# Reading a nanobody interface on a Clostridioides difficile metallopeptidase

The target is a YgjP-like metallopeptidase domain-containing protein from Clostridioides difficile, possibly just one domain of it. Its site is a patch of helices and adjoining loops, mixing greasy and polar side chains.

Target sequence: MKDILKKWYKSESEKIVIEKLQKLKNKSEIMNSLTPACIKVKEQNKRWGSCTSKGNIYINSKISMTRPKSIEYILVHEFSHLVHMNHSKEFYKFVGRIMPSYKEEEVWLKNNSYKLKL

Starting nanobody: QVQLVESGGGSVQAGGSLRLSCAASGSVSSLGGMGWFRQAPGKEREGVAALRTSDGSTYYANSVKGRFTVSLDNAKNTVYLQMNSLKPEDTALYYCAAIRVRLKRPTLNPPYPYWGQGTQVTVSA

This is the structural model for those sequences.
């Protein structure tokens, strides 16, 4: 029973990621130009997403539980790690080139998803 | 991490040729794209050429099409910019830049994070 529900949530989150990512690529040439090694949805306890140094992006299966604008920011955040691995000034400048409103979403996520971080 | 060192700059008469080199430290196979930029005195830096490392495909700014060729030597971890039929307006400091992420196409669109120090090219009338 629980395994069936977890598989269903993962499948729904994968659909959301595909749809949101395509919309991001349509409106951002920077996003459209970047190709990760892989994008996978998985259950995570502490983070909304992650990006490895090899370009593997993992998105939390719980992203269906947050608002669309925050899903957008999570994706932009992880794609920006393909270029800037650390949360440097350069990283956030890169994020801001793609999504100028990103600070609003940082605040919203901090206030509304206290268990999960970026 | 990626370090880039340009060489091959110099002075040449109009109509002449120069070949710039950009030696990359680290793994060139982890680079997704490489590009050449230039900045003339008093002007903004502009893109010149791009190369996508996955398939060797290229892009050129209109001002250099047919005159400049970018290429990659995997064995030497070196990218070249062959500049033919040089004009005085090609006078600039030339920079090599690189990005590690795979690119959908040869492009200079995303801000590139790795840069060389530049090599001067001067073309006399």
């Amino acid at each position: 029973m629980k395994d069936i529900l977890k598989k269903w949530y993962k499948s729904e989150s994968e659909k959301i990621v595909i749809e949101k990512l395509q919309k991001l690529k349509n409106k951002s040439e920077i996003m459209n130009s970047l190709t990760p090694a892989c994008i996978k949805v998985k259950e995570q306890n502490k983070r909304w997403g992650s990006c490895t140094s090899k370009g593997n992006i993992y998105i939390n299966s719980k992203i269906s539980m947050t608002r669309p604008k925050s899903i957008e920011y999570i994706l932009v955040h992880e794609f920006s790690h393909l270029v800037h691995m650390n949360h440097s000034k350069e990283f956030y400048k890169f994020v801001g080139r793609i999504m100028p409103s990103y600070k609003e979403e940082e605040v919203w996520l901090k206030n509304n998803s206290y268990k999960l971080k970026l | 991490q990626v370090q880039l060192v340009e060489s091959g700059g110099g002075s040449v008469q109009a109509g002449g040729s120069l070949r710039l080199s950009c030696a990359a430290s680290g793994s060139v196979s982890s680079l997704g794209g490489m590009g050449w930029f230039r900045q003339a005195p008093g002007k903004e830096r502009e893109g010149v050429a791009a190369l996508r490392t996955s398939d060797g495909s290229t892009y050129y700014a209109n001002s250099v099409k047919g005159r400049f060729t970018v290429s990659l030597d995997n064995a030497k971890n070196t990218v070249y910019l062959q500049m033919n039929s040089l004009k005085p307006e090609d006078t600039a400091l030339y920079y090599c830049a690189a990005i590690r992420v795979r690119l959908k196409r040869p492009t200079l669109n995303p801000p590139y994070p790795y840069w060389g120090q530049g090599t001067q090219v001067t073309v006399s009338a």

The site includes the target's helical residues Glu29, Ile30, Asn32, Ser33, Leu82, Val83, Phe94 and Arg97, plus Leu34, Thr35 and His84 in loops. The nanobody meets it with its CDR3 loop. Numbering runs sequentially along each chain and follows no antibody scheme.

All structures and binding outcomes here are computed, not measured. Each variant is built on and compared with the reference, the best design so far. Mutations are always in the nanobody.

## 1. What does p.Gly33Ala do in CDR1?

Predicted affinity is much lower. The binder's Gly33 has no lasting contact with the target, yet the alanine variant has no reliable binding pose. Contacts don't explain this, though an added methyl group might crowd the nanobody's own loops.

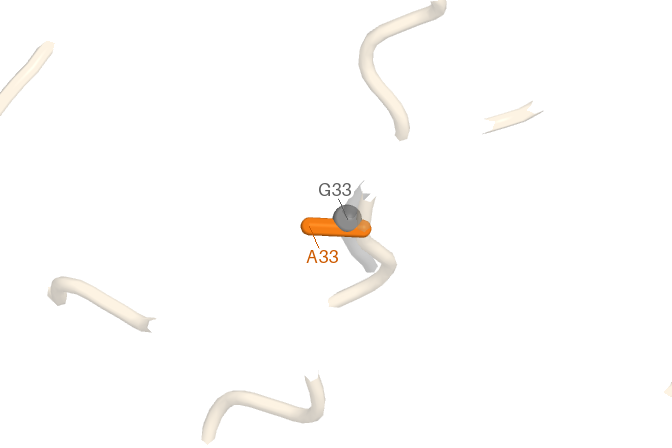
The p.Gly33Ala variant laid onto the reference pose, old side chain gray and new orange, with no target residues (blue in these close-ups) near enough to draw. Here and below, any dashes link polar atoms that lie close in one sampled model; the discussion ignores those that don't recur across predictions.

## 2. How does p.Thr107Ile fare in CDR3?

It gives much lower predicted affinity. The binder's Thr107 only grazes the target's Ser33, and with isoleucine the model cannot place the nanobody confidently. So faint a contact does little to explain the drop.

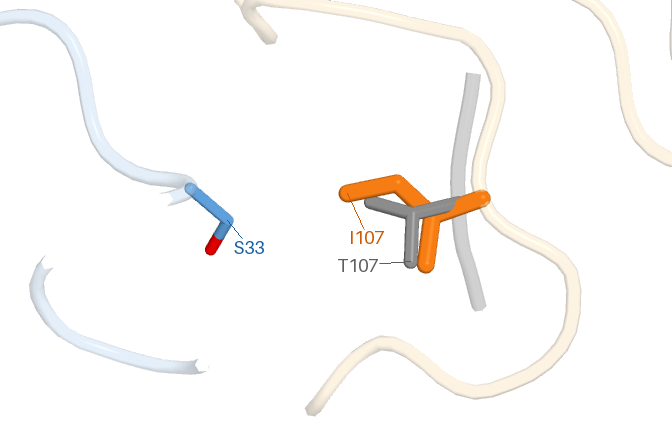
The p.Thr107Ile mutation beside the target's Ser33.

## 3. What follows from p.Asn109Gly?

Predicted affinity falls sharply. In CDR3, Asn109 rests against the target's Glu29 and hydrogen-bonds to the backbone of Ile30. Glycine removes the side chain and loosens the loop, either of which could explain why no convincing pose remains.

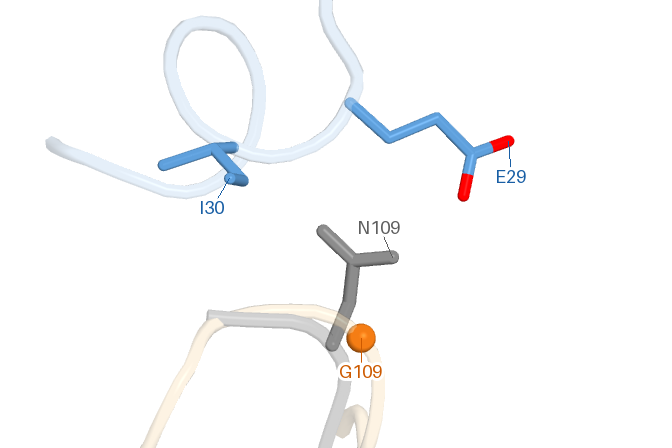
The p.Asn109Gly mutation with the target's Glu29 and Ile30.

## 4. Does p.Ile99Leu make a difference?

Yes, predicted affinity is far lower. Ile99, at the base of CDR3, just brushes the target's Val83. Leucine is equally large and greasy but yields no dependable pose, hinting that isoleucine's branching helps support the loop.

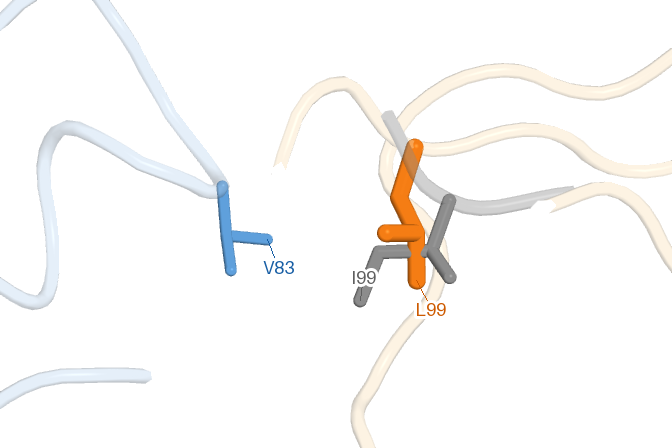
The p.Ile99Leu mutation near the target's Val83.

## 5. What happens with p.Ser54Gly in CDR2?

Predicted affinity is higher, and this variant becomes the reference. Neither serine nor glycine holds a contact with the target, so any benefit is presumably indirect. Glycine's backbone freedom may let CDR2 settle more comfortably.

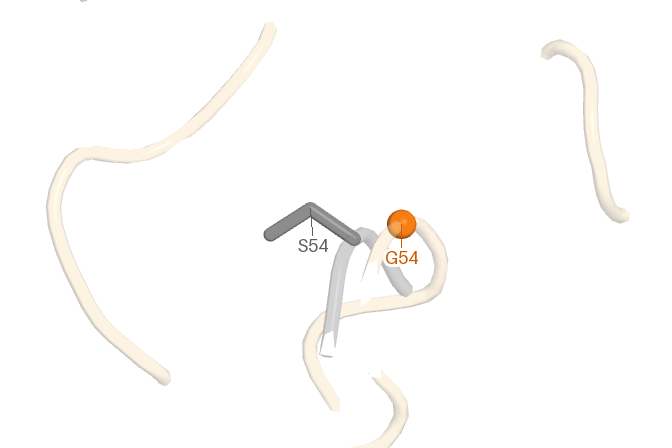
The p.Ser54Gly mutation, with no target residue close enough to draw.

## 6. How does p.Arg102Thr/p.Lys104Pro/p.Pro111Gly compare?

This variant has much lower predicted affinity. In the reference, Arg102 and Lys104 lie against the target's Thr35 and Ser33, respectively, and pair with them backbone to backbone. They also hydrogen-bond to the target's Pro36 backbone and Asn32, while Pro111 nestles against Ile30, Phe94 and Arg97.

The variant has no trustworthy pose. Proline lacks a backbone NH and could disrupt the pairing, but no single mutation can be blamed.

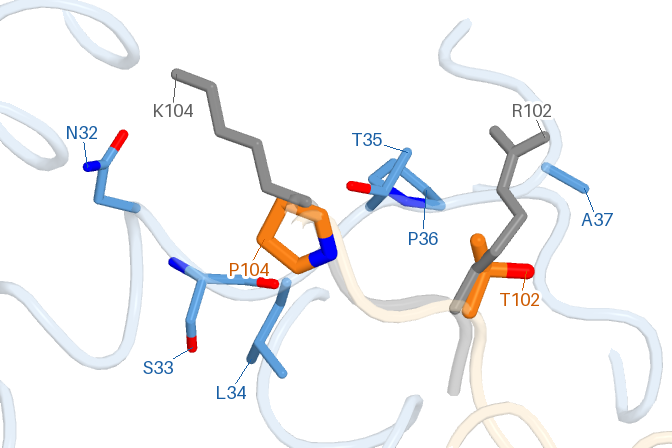
The p.Arg102Thr and p.Lys104Pro mutations laid onto the reference pose, along the target's Asn32 to Ala37.

## 7. What does p.Ile99Lys change?

Predicted affinity drops steeply. A flexible, charged side chain replaces the light hydrophobic touch on the target's Val83, and no clear pose emerges. Since leucine also fares badly, shape may matter here as much as greasiness.

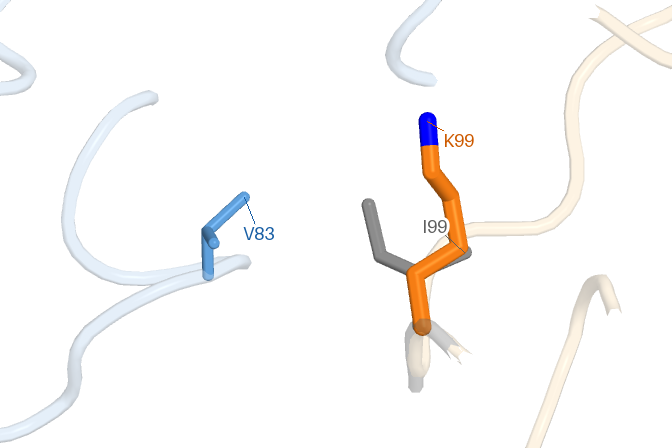
The p.Ile99Lys variant laid onto the reference pose near the target's Val83.

## 8. Where does p.Pro111Val leave the design?

Predicted affinity is about the same, so the reference stays. Valine keeps proline's packing on the target's Ile30 but gives up Phe94 and Arg97, and the binder's Asn109 stops packing against Glu29. Those contacts appear dispensable with a small hydrophobic residue still against Ile30.

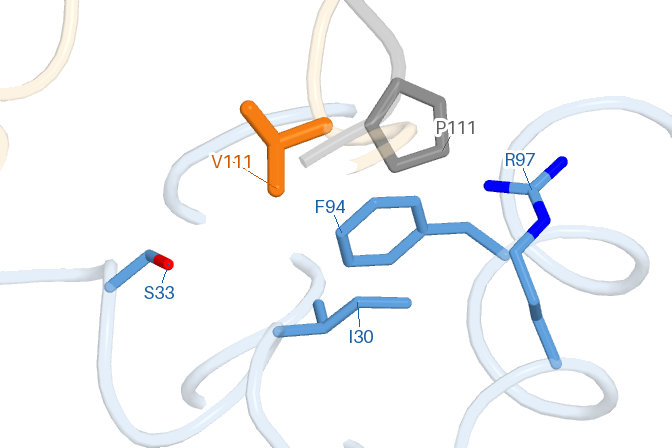
The p.Pro111Val mutation among the target's Ile30, Ser33, Phe94 and Arg97.

## 9. What is the effect of p.Arg102Phe?

The result is far lower predicted affinity. Arg102 packs along the target's Thr35 and hydrogen-bonds to the backbones of Thr35 and Pro36. Phenylalanine leaves the pose uncertain, perhaps because a rigid ring cannot imitate arginine's long reach and polar tip.

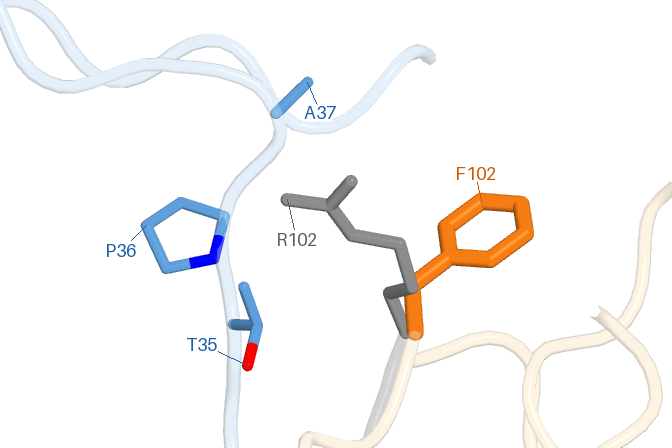
The p.Arg102Phe variant laid onto the reference pose by the target's Thr35, Pro36 and Ala37.

## 10. What comes of p.Arg102Leu/p.Leu103Val/p.Pro111Gln?

Predicted affinity is much lower, with no credible pose. The mutations replace the arginine on the target's Thr35, shorten a leucine that skims Ser33, Leu34 and Thr35, and put a polar amide where proline meets Ile30 and Phe94. This variant cannot separate their effects.

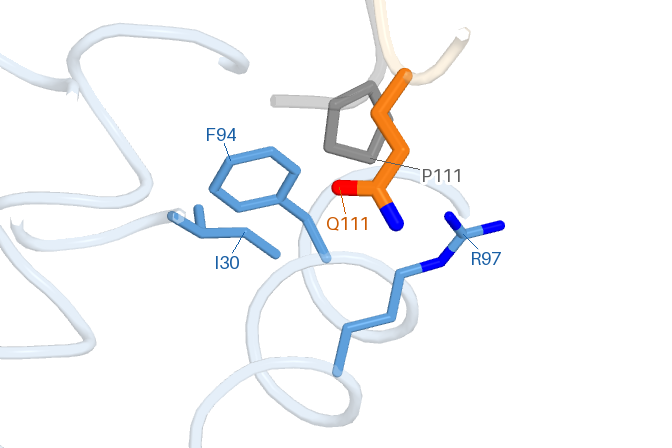
The p.Pro111Gln mutation laid onto the reference pose by the target's Ile30, Phe94 and Arg97.

## 11. What does p.Leu103Val do alone?

By itself it makes predicted affinity far lower and the pose unreliable. Leu103 touches the target's Ser33 to Thr35 only lightly, but it sits between the two binder residues that pair with that backbone. Shorter, beta-branched valine may disturb their alignment.

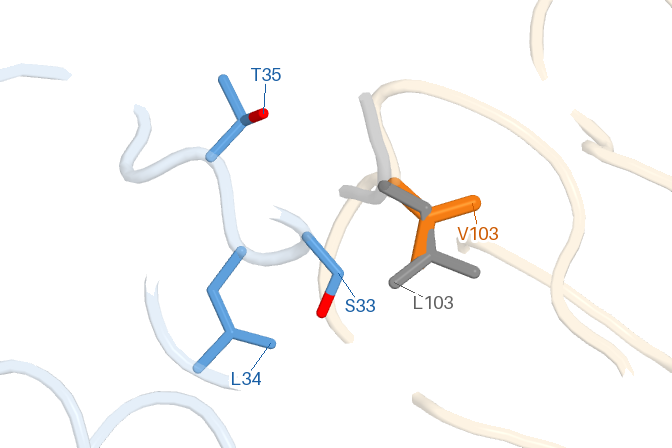
The p.Leu103Val variant laid onto the reference pose against the target's Ser33, Leu34 and Thr35.

## 12. How does the design respond to p.Arg102Gly?

Predicted affinity is again much lower. Glycine could in principle keep the backbone bond to the target's Thr35, yet no firm pose appears. Arginine's side chain therefore seems to contribute, perhaps by holding that bond in place.

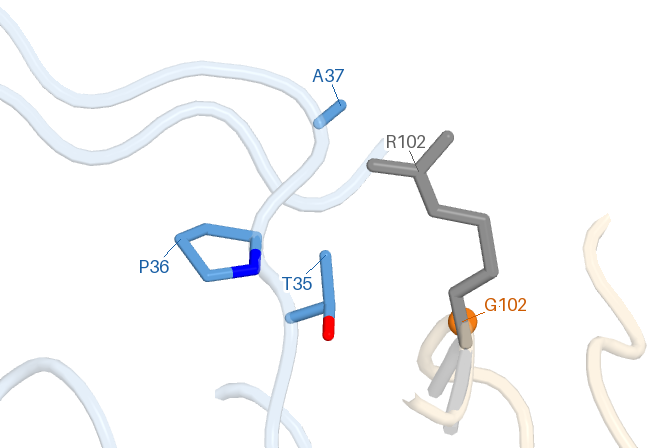
The p.Arg102Gly mutation beside the target's Thr35, Pro36 and Ala37.

## 13. What about p.Leu103Asn?

Much lower predicted affinity follows, without a settled pose. Asparagine roughly resembles leucine in outline but brings a polar group near the target's Leu34. Taken with valine, this suggests the position needs both leucine's shape and its hydrophobicity.

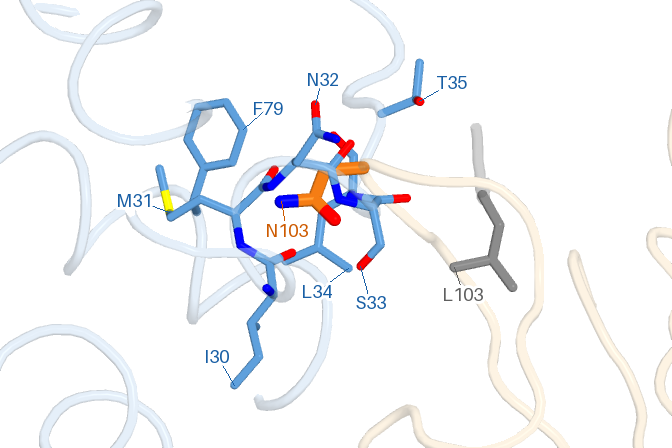
The p.Leu103Asn variant laid onto the reference pose near the target's Ile30 to Thr35 and Phe79.

## 14. How does p.Arg105Phe play out?

Predicted affinity is higher, making this the new reference. The binder's Arg105 forms a salt bridge with the target's Glu29 in the starting design, but in the outgoing reference it merely grazes Asn32. Phenylalanine lies against Glu29, Asn32 and Ser33. A flat ring probably covers this surface better than an underused arginine, even though the residues beneath are polar.

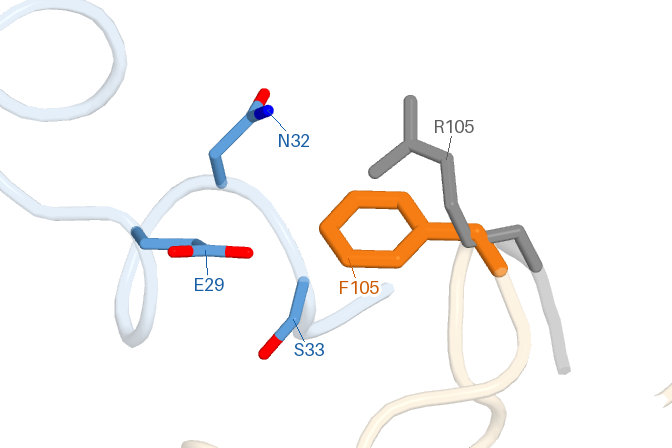
The p.Arg105Phe mutation with the target's Glu29, Asn32 and Ser33.

## 15. What does p.Pro110Lys bring?

It brings much lower predicted affinity and no well-defined pose. Pro110 makes only glancing contact with the target's Ile30 and Ser33. Its ring may instead help shape this version of CDR3, together with neighboring Pro111.

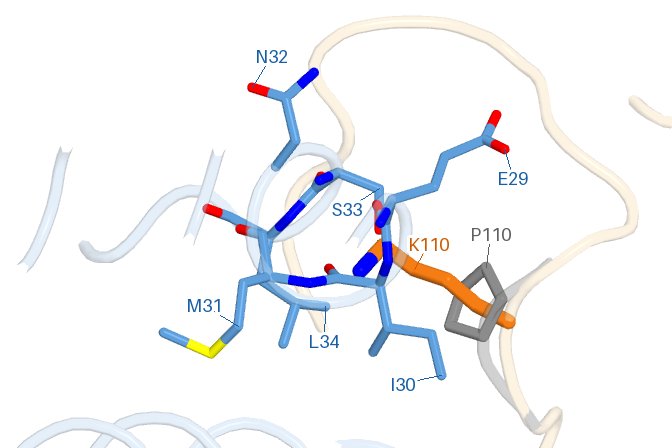
The p.Pro110Lys variant laid onto the reference pose along the target's Glu29 to Leu34.

## 16. How does p.Leu103Tyr turn out?

Predicted affinity is far lower. Leucine's light contact with the target's Ser33, Leu34 and Thr35 gives way to an uncertain pose. Smaller, polar and now bulkier replacements all fare badly, which points to a narrow fit.

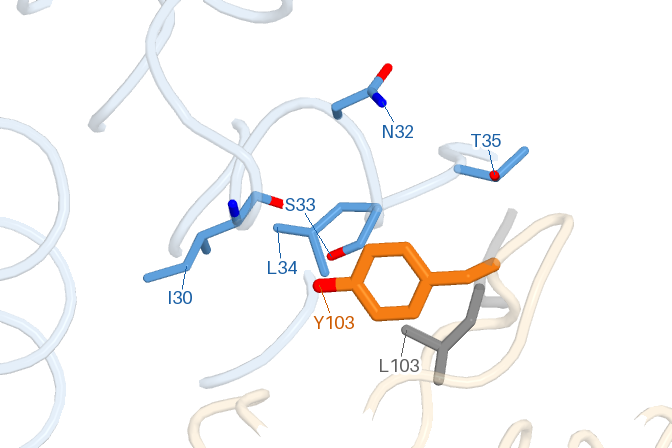
The p.Leu103Tyr variant laid onto the reference pose near the target's Ile30 and Asn32 to Thr35.

## 17. What does p.Thr107Ile/p.Pro110Lys/p.Pro111Val do?

Predicted affinity is higher, and the variant becomes the reference. Where Pro110 hardly touches the target, Lys110 forms a salt bridge with Glu29, packs against Ile30 and makes a backbone hydrogen bond to Arg97. Val111 trades proline's contacts with Phe94 and Arg97 for Ile30 and Leu34. Ile107 has no stable contact, whereas threonine brushes Glu29 and Ser33.

Other binder residues adjust. Leu103 now packs on the target's Leu34, Leu108 rests on Glu29, and Phe105 gains a backbone hydrogen bond to Ser33. Lys104 loses its bond to Asn32, and Asn109 lets go of Glu29.

Tried singly on earlier references, two of these mutations are strongly unfavorable and the third is neutral. Replacing both prolines may let the loop rearrange so that lysine reaches Glu29, but the gain belongs to the combination.

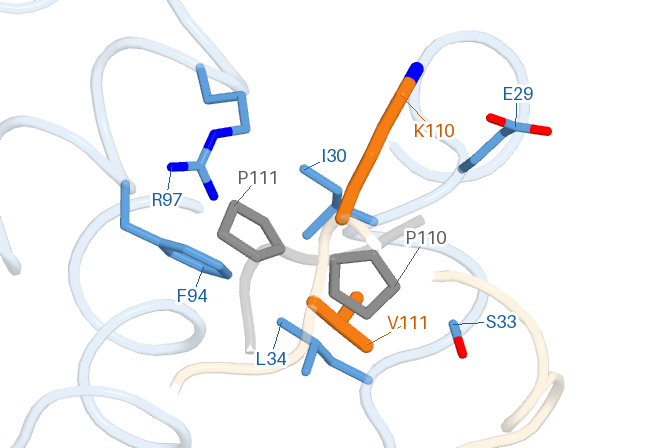
The p.Pro110Lys and p.Pro111Val mutations among the target's Glu29, Ile30, Ser33, Leu34, Phe94 and Arg97.

## What does this target want from a binder?

The best design is p.Ser54Gly/p.Arg105Phe/p.Thr107Ile/p.Pro110Lys/p.Pro111Val. Its predicted affinity is much higher than the starting nanobody's, though the modelled interface is only moderately confident.

Final sequence: QVQLVESGGGSVQAGGSLRLSCAASGSVSSLGGMGWFRQAPGKEREGVAALRTGDGSTYYANSVKGRFTVSLDNAKNTVYLQMNSLKPEDTALYYCAAIRVRLKFPILNKVYPYWGQGTQVTVSA

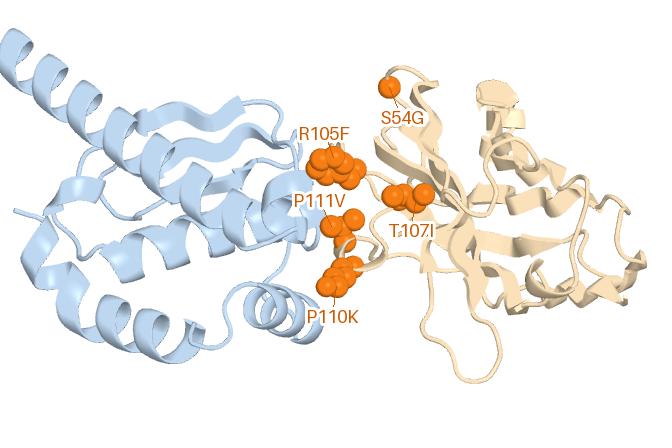
The final complex, with the target pale blue, the nanobody pale orange and side chains that differ from the start as orange spheres.

The predictions favor a CDR3 that pairs with the target's Ser33 to Thr35 backbone through Arg102 and Lys104, with leucine between them against Leu34. They favor an aromatic ring at binder position 105, lying on Ser33. Hydrophobic contacts complete the interface: Leu108 and Val111 cover the target's Ile30, while Val101 and Pro113 meet Leu82 and Val83. Lysine at binder position 110 complements the target's Glu29, but is favored only in the company of Ile107 and Val111.

Away from the contacts, the predictions prefer glycine at binder positions 33 and 54. They argue against replacing Ile99, Arg102 or Leu103, against glycine at 109, and against introducing Ile107 or Lys110 alone. A residue that scarcely touches this target may still be one the loop depends on.